Side-chain changes in a nanobody against an ABM domain-containing protein

The target, an ABM domain-containing protein from Thermodesulfobacteriota: MYFSRVIMGKVDPNKHDEAFALFTDDIIPAARDQEGFRGANLFTNPRTGQFISTTIWKTEEDMISSDKSGYLKGQLDKVANLFTEPPVIDHYNVLY

The starting binder, a nanobody (VHH): EVQLVESGGGLVQAGGSLRLSCVASGIDVSDLFAAWYRQPPGNERDWVATIWKDNIFYADSVKGRFTVSRDNAKNTLYLQMNSLEPEDTATYYCWDEFRQIWGQGTLVTVSS

The predicted pose of the binder on its target:
Amino acid sequence: MYFSRVIMGKVDPNKHDEAFALFTDDIIPAARDQEGFRGANLFTNPRTGQFISTTIWKTEEDMISSDKSGYLKGQLDKVANLFTEPPVIDHYNVLY
Amino acid sequence: EVQLVESGGGLVQAGGSLRLSCVASGIDVSDLFAAWYRQPPGNERDWVATIWKDNIFYADSVKGRFTVSRDNAKNTLYLQMNSLEPEDTATYYCWDEFRQIWGQGTLVTVSS
Repeated sequence: MYFSRVIMGKVDPNKHDEAFALFTDDIIPAARDQEGFRGANLFTNPRTGQFISTTIWKTEEDMISSDKSGYLKGQLDKVANLFTEPPVIDHYNVLY
Repeated sequence: EVQLVESGGGLVQAGGSLRLSCVASGIDVSDLFAAWYRQPPGNERDWVATIWKDNIFYADSVKGRFTVSRDNAKNTLYLQMNSLEPEDTATYYCWDEFRQIWGQGTLVTVSS
């Protein structure tokens, strides 16, 4: 059974392309180097600026370790000023 | 091990002020992606405010009355509550978004 960190947030719709570039150029590539990483998806609604980021991890320990190591903070800090609402982070089991 | 401990709750008259503290251990407060939540008696927890780096967000119901700040020397997050109203009565919790941990809570009662 895999595990997922889901991050939900909202950015200014006028800054959608800037946020997308930071995720694809910086944040996602750095995730690939983390132990147990299995994949990621980024979902966006450009009209509202809402996005959902999912990362998939082999074990729960790998997912939690990426939080505690400061990796996640280091990546999210790059986009902190683009949010119009505080992002929400939560953990899930991957059933399917 | 990261821990968050709230304090500063108590009984206060409507229109008064109160400052809550959240002392962090096991992590520098400057590294927190932190939030304040409150739980009115018999209700679910409601978001109050978030501080993340230099970004601070407030719920509409508290804007202009509540202020979040940090004191790095004391490793403490503060919630300054001014112009308190009876509907602000709740147990207030500190939350670390990255680590998904709560403090134990501190009760604030605002009387008419």

The target site spans a helical stretch including Lys73, Leu76, Asp77 and Ala80, a loop from Phe83 to Pro87, and a strand from Val88 to His91. Residues are numbered sequentially along each chain, not by an antibody scheme. All structures and outcomes here are computed predictions, with none measured by experiment. Each variant changes the binder and is compared with the template, the best design up to that point.

1. Problem: Asp31 in CDR1 forms a salt bridge with target Lys73. How does Asp31→Arg fare? Solution: It ranks far lower than the template, and no reliable pose emerges. Placing a positive charge beside the lysine probably turns attraction into repulsion.

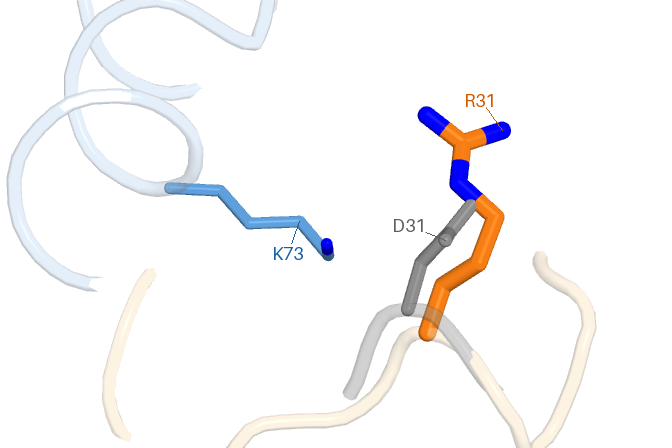
Asp31→Arg beside target Lys73, with the old side chain gray, the new one orange and target residues blue. Here and below, any dashes link polar atoms that lie close in one sampled model; the discussion ignores those that don't recur across predictions.

2. Problem: Phe57 in CDR2 lies against the target loop from Phe83 to Pro86. What follows from Phe57→Ile? Solution: The variant underperforms in silico by a wide margin. Its placement on the target is uncertain, perhaps because a smaller, branched side chain cannot cover the loop as a flat ring does.

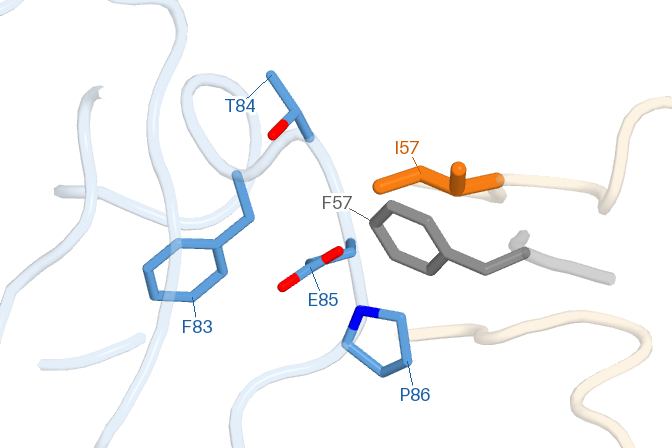
Phe57→Ile with target Phe83, Thr84, Glu85 and Pro86.

3. Problem: Phe57→Tyr alters the same ring on the same target loop. Where does it rank? Solution: It ranks higher and becomes the template. Tyr57 keeps contact with target Thr84, Glu85 and Pro86 and hydrogen-bonds to the backbone of Phe83. The likely benefit is a polar anchor added without sacrificing the ring.

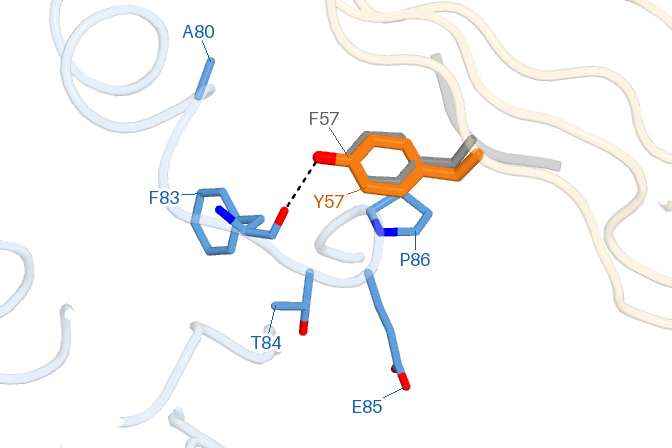
Phe57→Tyr with target Ala80 and Phe83 through Pro86.

4. Problem: Trp52 in CDR2 touches target Leu76, Ala80, Phe83 and Pro87 and hydrogen-bonds to Asp77. What does Trp52→Ile do? Solution: It ranks lower. Ile52 reaches only target Pro87, and binder Tyr57 loses its hydrogen bond. The large indole seems to bridge helix and loop in a way isoleucine cannot.

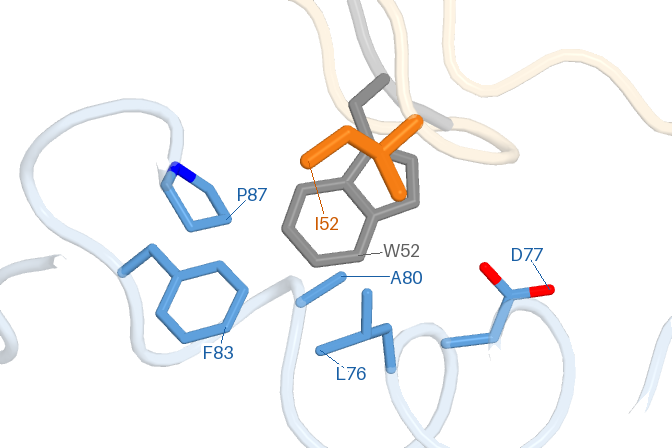
Trp52→Ile with target Leu76, Asp77, Ala80, Phe83 and Pro87.

5. Problem: Asn55 in CDR2 hydrogen-bonds to target Asn81 and the backbone of Ala80. How does Asn55→Met compare? Solution: This variant underperforms in silico. Met55 only grazes the target, and binder Trp52 and Tyr57 lose their bonds to target Asp77 and Phe83. New contacts, including a salt bridge from binder Lys53 to target Asp77, apparently do not make up for the lost hydrogen bonds.

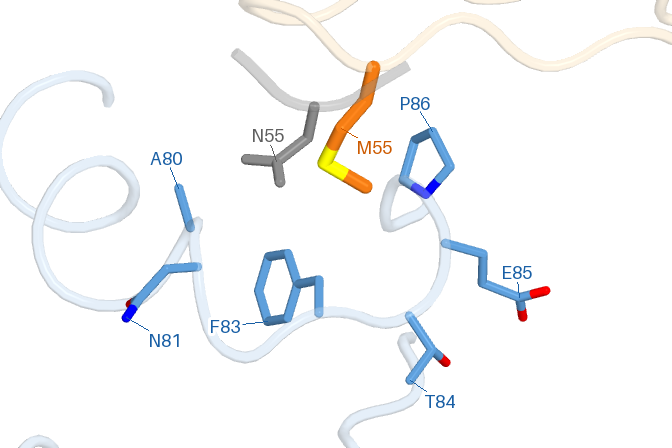
Asn55→Met with target Ala80, Asn81 and Phe83 through Pro86.

6. Problem: Asp28 in CDR1 has no lasting target contact, while Lys53 in CDR2 rests against target Asp77. What comes of Asp28→Ser with Lys53→Leu? Solution: The pair outperforms the template in silico, and both changes are kept. Ser28 stays out of the interface, Leu53 still touches target Asp77, and binder Phe33 now reaches target Pro86. These contacts offer no clear explanation, and neither change can be credited alone.

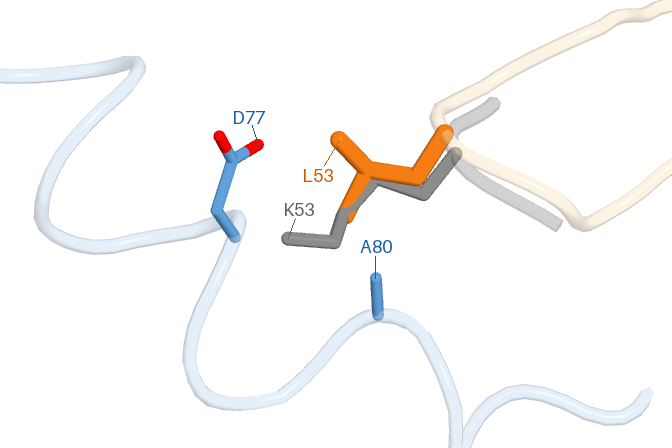
Lys53→Leu with target Asp77 and Ala80.

7. Problem: Binder Asn55 bonds to target Asn81, while Glu97 in CDR3 touches target Val88 and Ile89 and hydrogen-bonds to the latter's backbone. How do Asn55→His and Glu97→Phe fare together? Solution: They rank far lower, with no dependable model of the complex. Bulky rings may disrupt both polar contacts, though their separate effects are unknown.

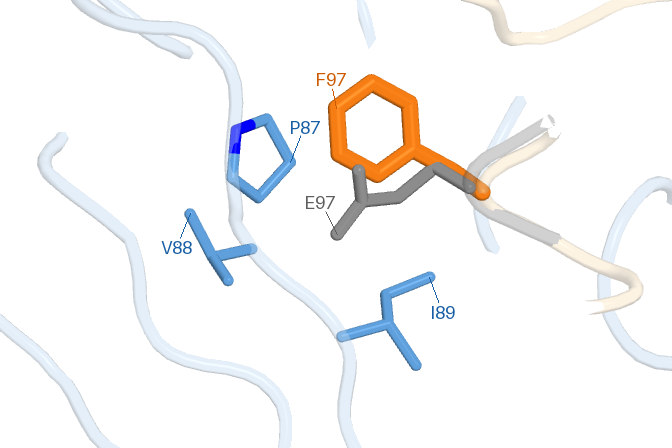
Glu97→Phe overlaid on the template's pose, with target Pro87, Val88 and Ile89.

8. Problem: In CDR3, Glu97 and Gln100 both bond to the backbone of target Ile89, and Gln100 also touches target His91. What is the effect of Glu97→Ile with Gln100→Arg? Solution: The variant ranks lower. Arg100 keeps the glutamine's contacts and adds a salt bridge to target Asp90, but Ile97 loses the backbone bond and the contact with target Val88. Those losses may outweigh the new charge pair.

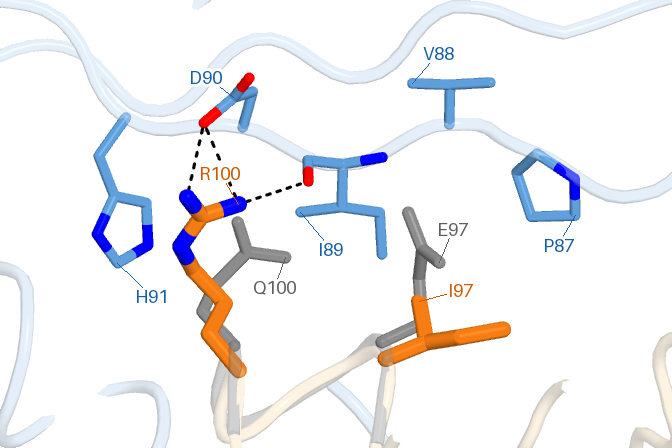
Glu97→Ile and Gln100→Arg with target Pro87 through His91.

9. Problem: Glu97→Ile and Gln100→Lys replace the same two partners of target Ile89. Where does this pair land? Solution: It ranks far lower than the template and cannot be placed with confidence. Only position 100 differs from the previous variant, suggesting that arginine's longer reach and extra hydrogen-bond donors suit the target strand better than lysine does.

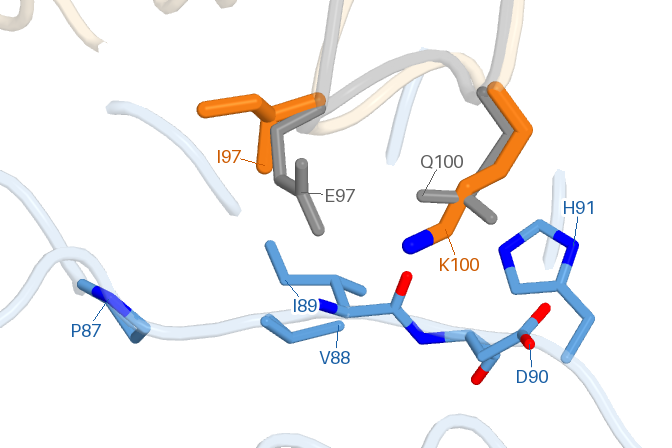
Glu97→Ile and Gln100→Lys overlaid on the template's pose, with target Pro87 through His91.

10. Problem: Phe33 in CDR1 sits against target Pro86, Pro87 and Ile89. What follows from Phe33→Met? Solution: The variant outperforms the template in silico by a wide margin and replaces it. Met33 touches only target Pro87, while binder Tyr57 regains a contact with target Thr84. A flexible side chain may let its neighbors settle better, but the contacts alone do not explain so large a gain.

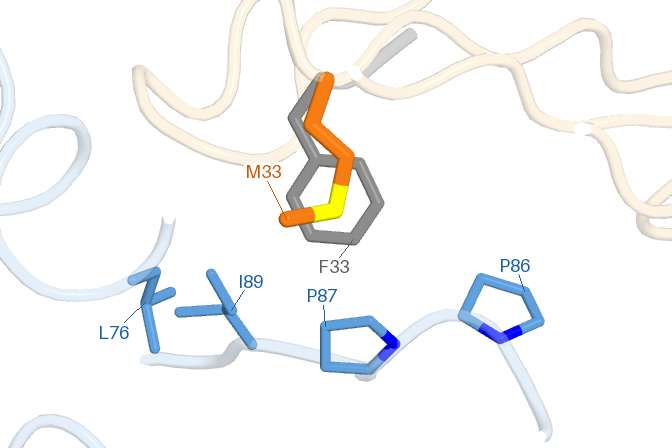
Phe33→Met with target Leu76, Pro86, Pro87 and Ile89.

11. Problem: Binder Gln100 hydrogen-bonds to the backbone of target Ile89. How does Gln100→Glu compare? Solution: It ranks far lower. The bond disappears, and Glu100 sits close to target Asp90. Since the shape hardly changes, the likely causes are the missing amide donor and repulsion between negative charges.

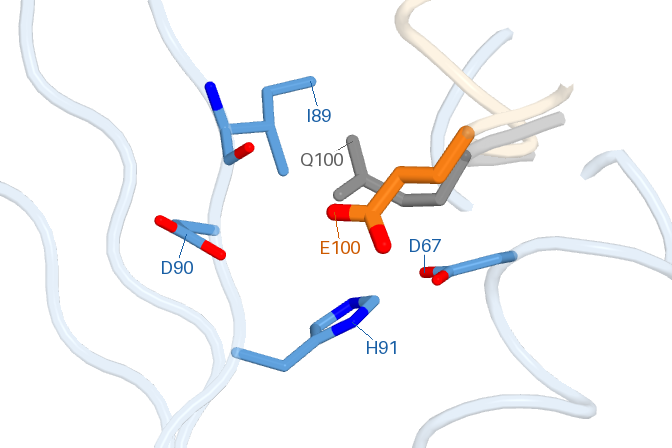
Gln100→Glu with target Asp67, Ile89, Asp90 and His91.

12. Problem: Binder Tyr57 covers target Thr84 to Pro86 and bonds to the backbone of Phe83. What does Tyr57→Asp do? Solution: It underperforms heavily in silico, leaving the pose unresolved. As with isoleucine, losing the ring probably matters, and a negative charge near target Glu85 may add to the cost.

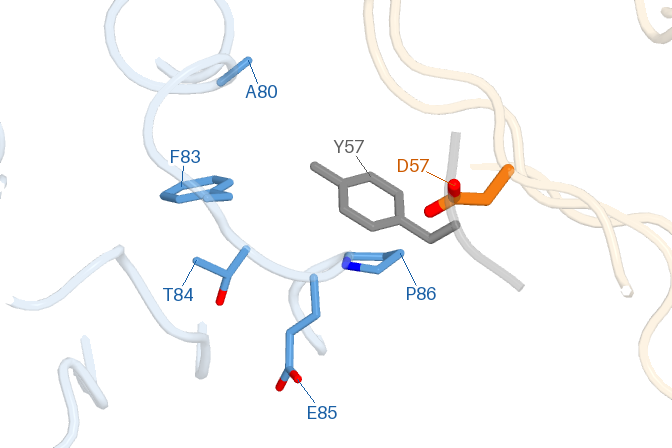
Tyr57→Asp with target Ala80 and Phe83 through Pro86.

13. Problem: Thr50 in CDR2 touches target Pro86. Where does Thr50→Trp rank? Solution: It ranks far lower, even though Trp50 contacts both target Pro86 and Pro87 and binder Asn55 gains a bond to the backbone of target Ala80. The contacts do not account for the drop, but the indole may be too bulky here.

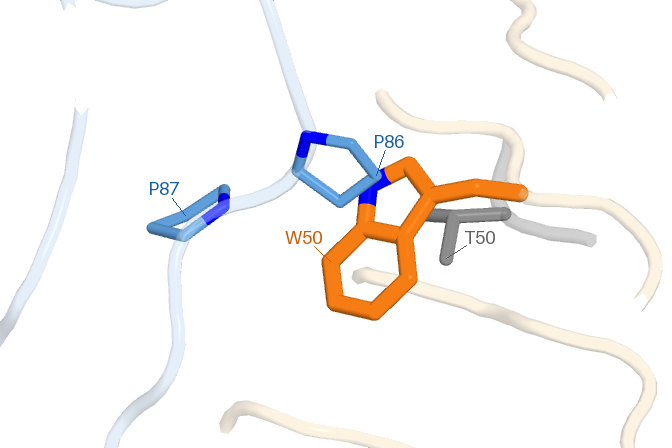
Thr50→Trp with target Pro86 and Pro87.

14. Problem: Binder Glu97 lies along target Val88 and Ile89, bonding to the Ile89 backbone. What happens with Glu97→Ile alone? Solution: The variant greatly underperforms in silico. Ile97 still touches target Ile89 but loses Val88 and the hydrogen bond. Contacts gained by binder Asn55 and Phe98 do not rescue it, which suggests that glutamate's hold on the strand matters.

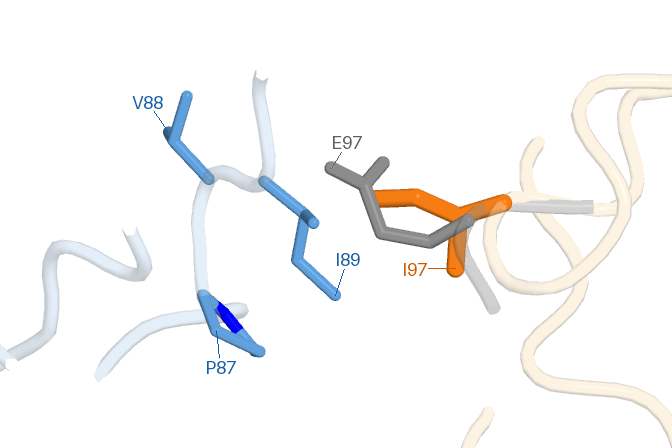
Glu97→Ile with target Pro87, Val88 and Ile89.

15. Problem: Binder Leu53 touches target Asp77, and Phe98 in CDR3 rests on target Leu72, Lys73 and Leu76. What comes of Leu53→Tyr with Phe98→Tyr? Solution: Together they rank far lower. Tyr53 bonds to target Asp77 and reaches Ala80, Tyr98 loses target Leu72, and binder Trp52 and Tyr57 lose their hydrogen bonds. Tyr53 may compete with Trp52 for the aspartate, or the hydroxyl of Tyr98 may suit the leucines poorly, but the pair does not separate these explanations.

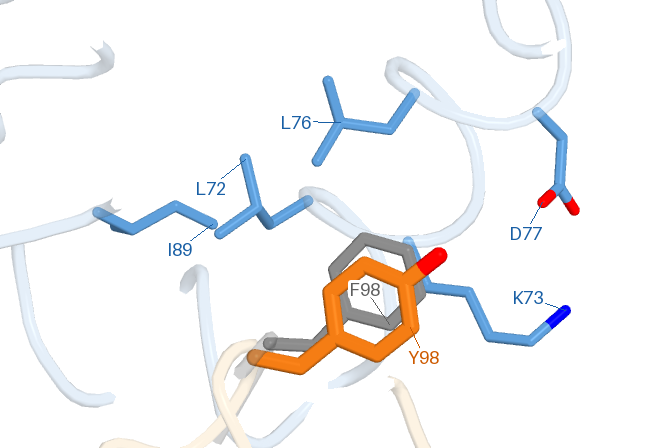
Phe98→Tyr with target Leu72, Lys73, Leu76, Asp77 and Ile89.

16. Problem: Thr50→Pro changes a CDR2 residue that meets target Pro86. How does it fare? Solution: It ranks far lower, and no trustworthy pose is found. Proline lacks a backbone NH and restricts the chain, so it may distort the support for CDR2.

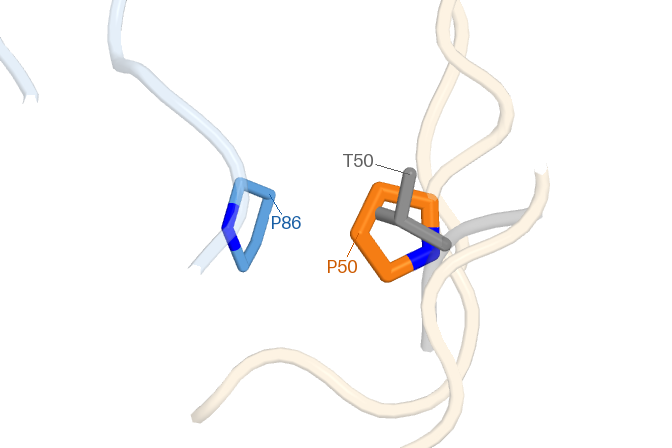
Thr50→Pro with target Pro86.

The best design overall is variant 10, which carries Asp28→Ser, Phe33→Met, Lys53→Leu and Phe57→Tyr. It ranks far higher than the starting nanobody, and its interface is predicted with confidence.

Its sequence: EVQLVESGGGLVQAGGSLRLSCVASGISVSDLMAAWYRQPPGNERDWVATIWLDNIYYADSVKGRFTVSRDNAKNTLYLQMNSLEPEDTATYYCWDEFRQIWGQGTLVTVSS

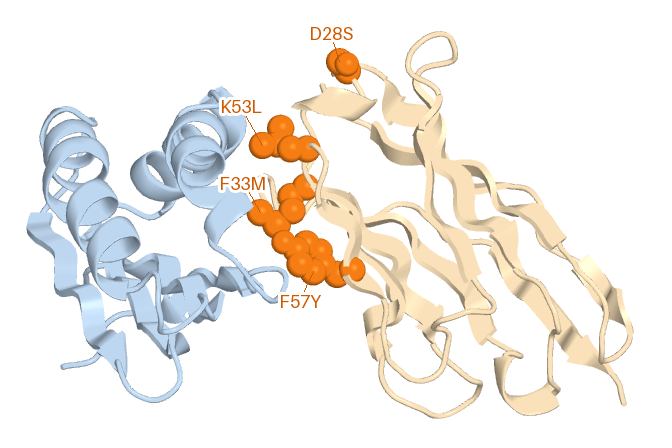
The final complex, with the target pale blue, the binder pale orange and side chains that differ from the start as orange spheres.

Against the target loop, the predictions favor a binder with an aromatic ring at 57, preferably tyrosine with its bond to the backbone. They also favor flexible methionine over phenylalanine at 33, and compact Thr50, which shares target Pro86 with framework Trp47.

Along the target helix, the favored binder has Trp52 spanning to the loop, polar Asn55, and acidic Asp31 facing target Lys73. It also carries hydrophobic Leu53 and Phe98, though neither position is tested alone. At the target strand, the predictions favor Glu97 and Gln100 as hydrogen-bond partners for the backbone of target Ile89.

They disfavor like charges beside target Lys73 or Asp90, removal of the binder's rings at 52 or 57, hydrophobic replacements at 55 or 97, and tryptophan or proline at 50. Extra contacts alone do not guarantee stronger predicted binding.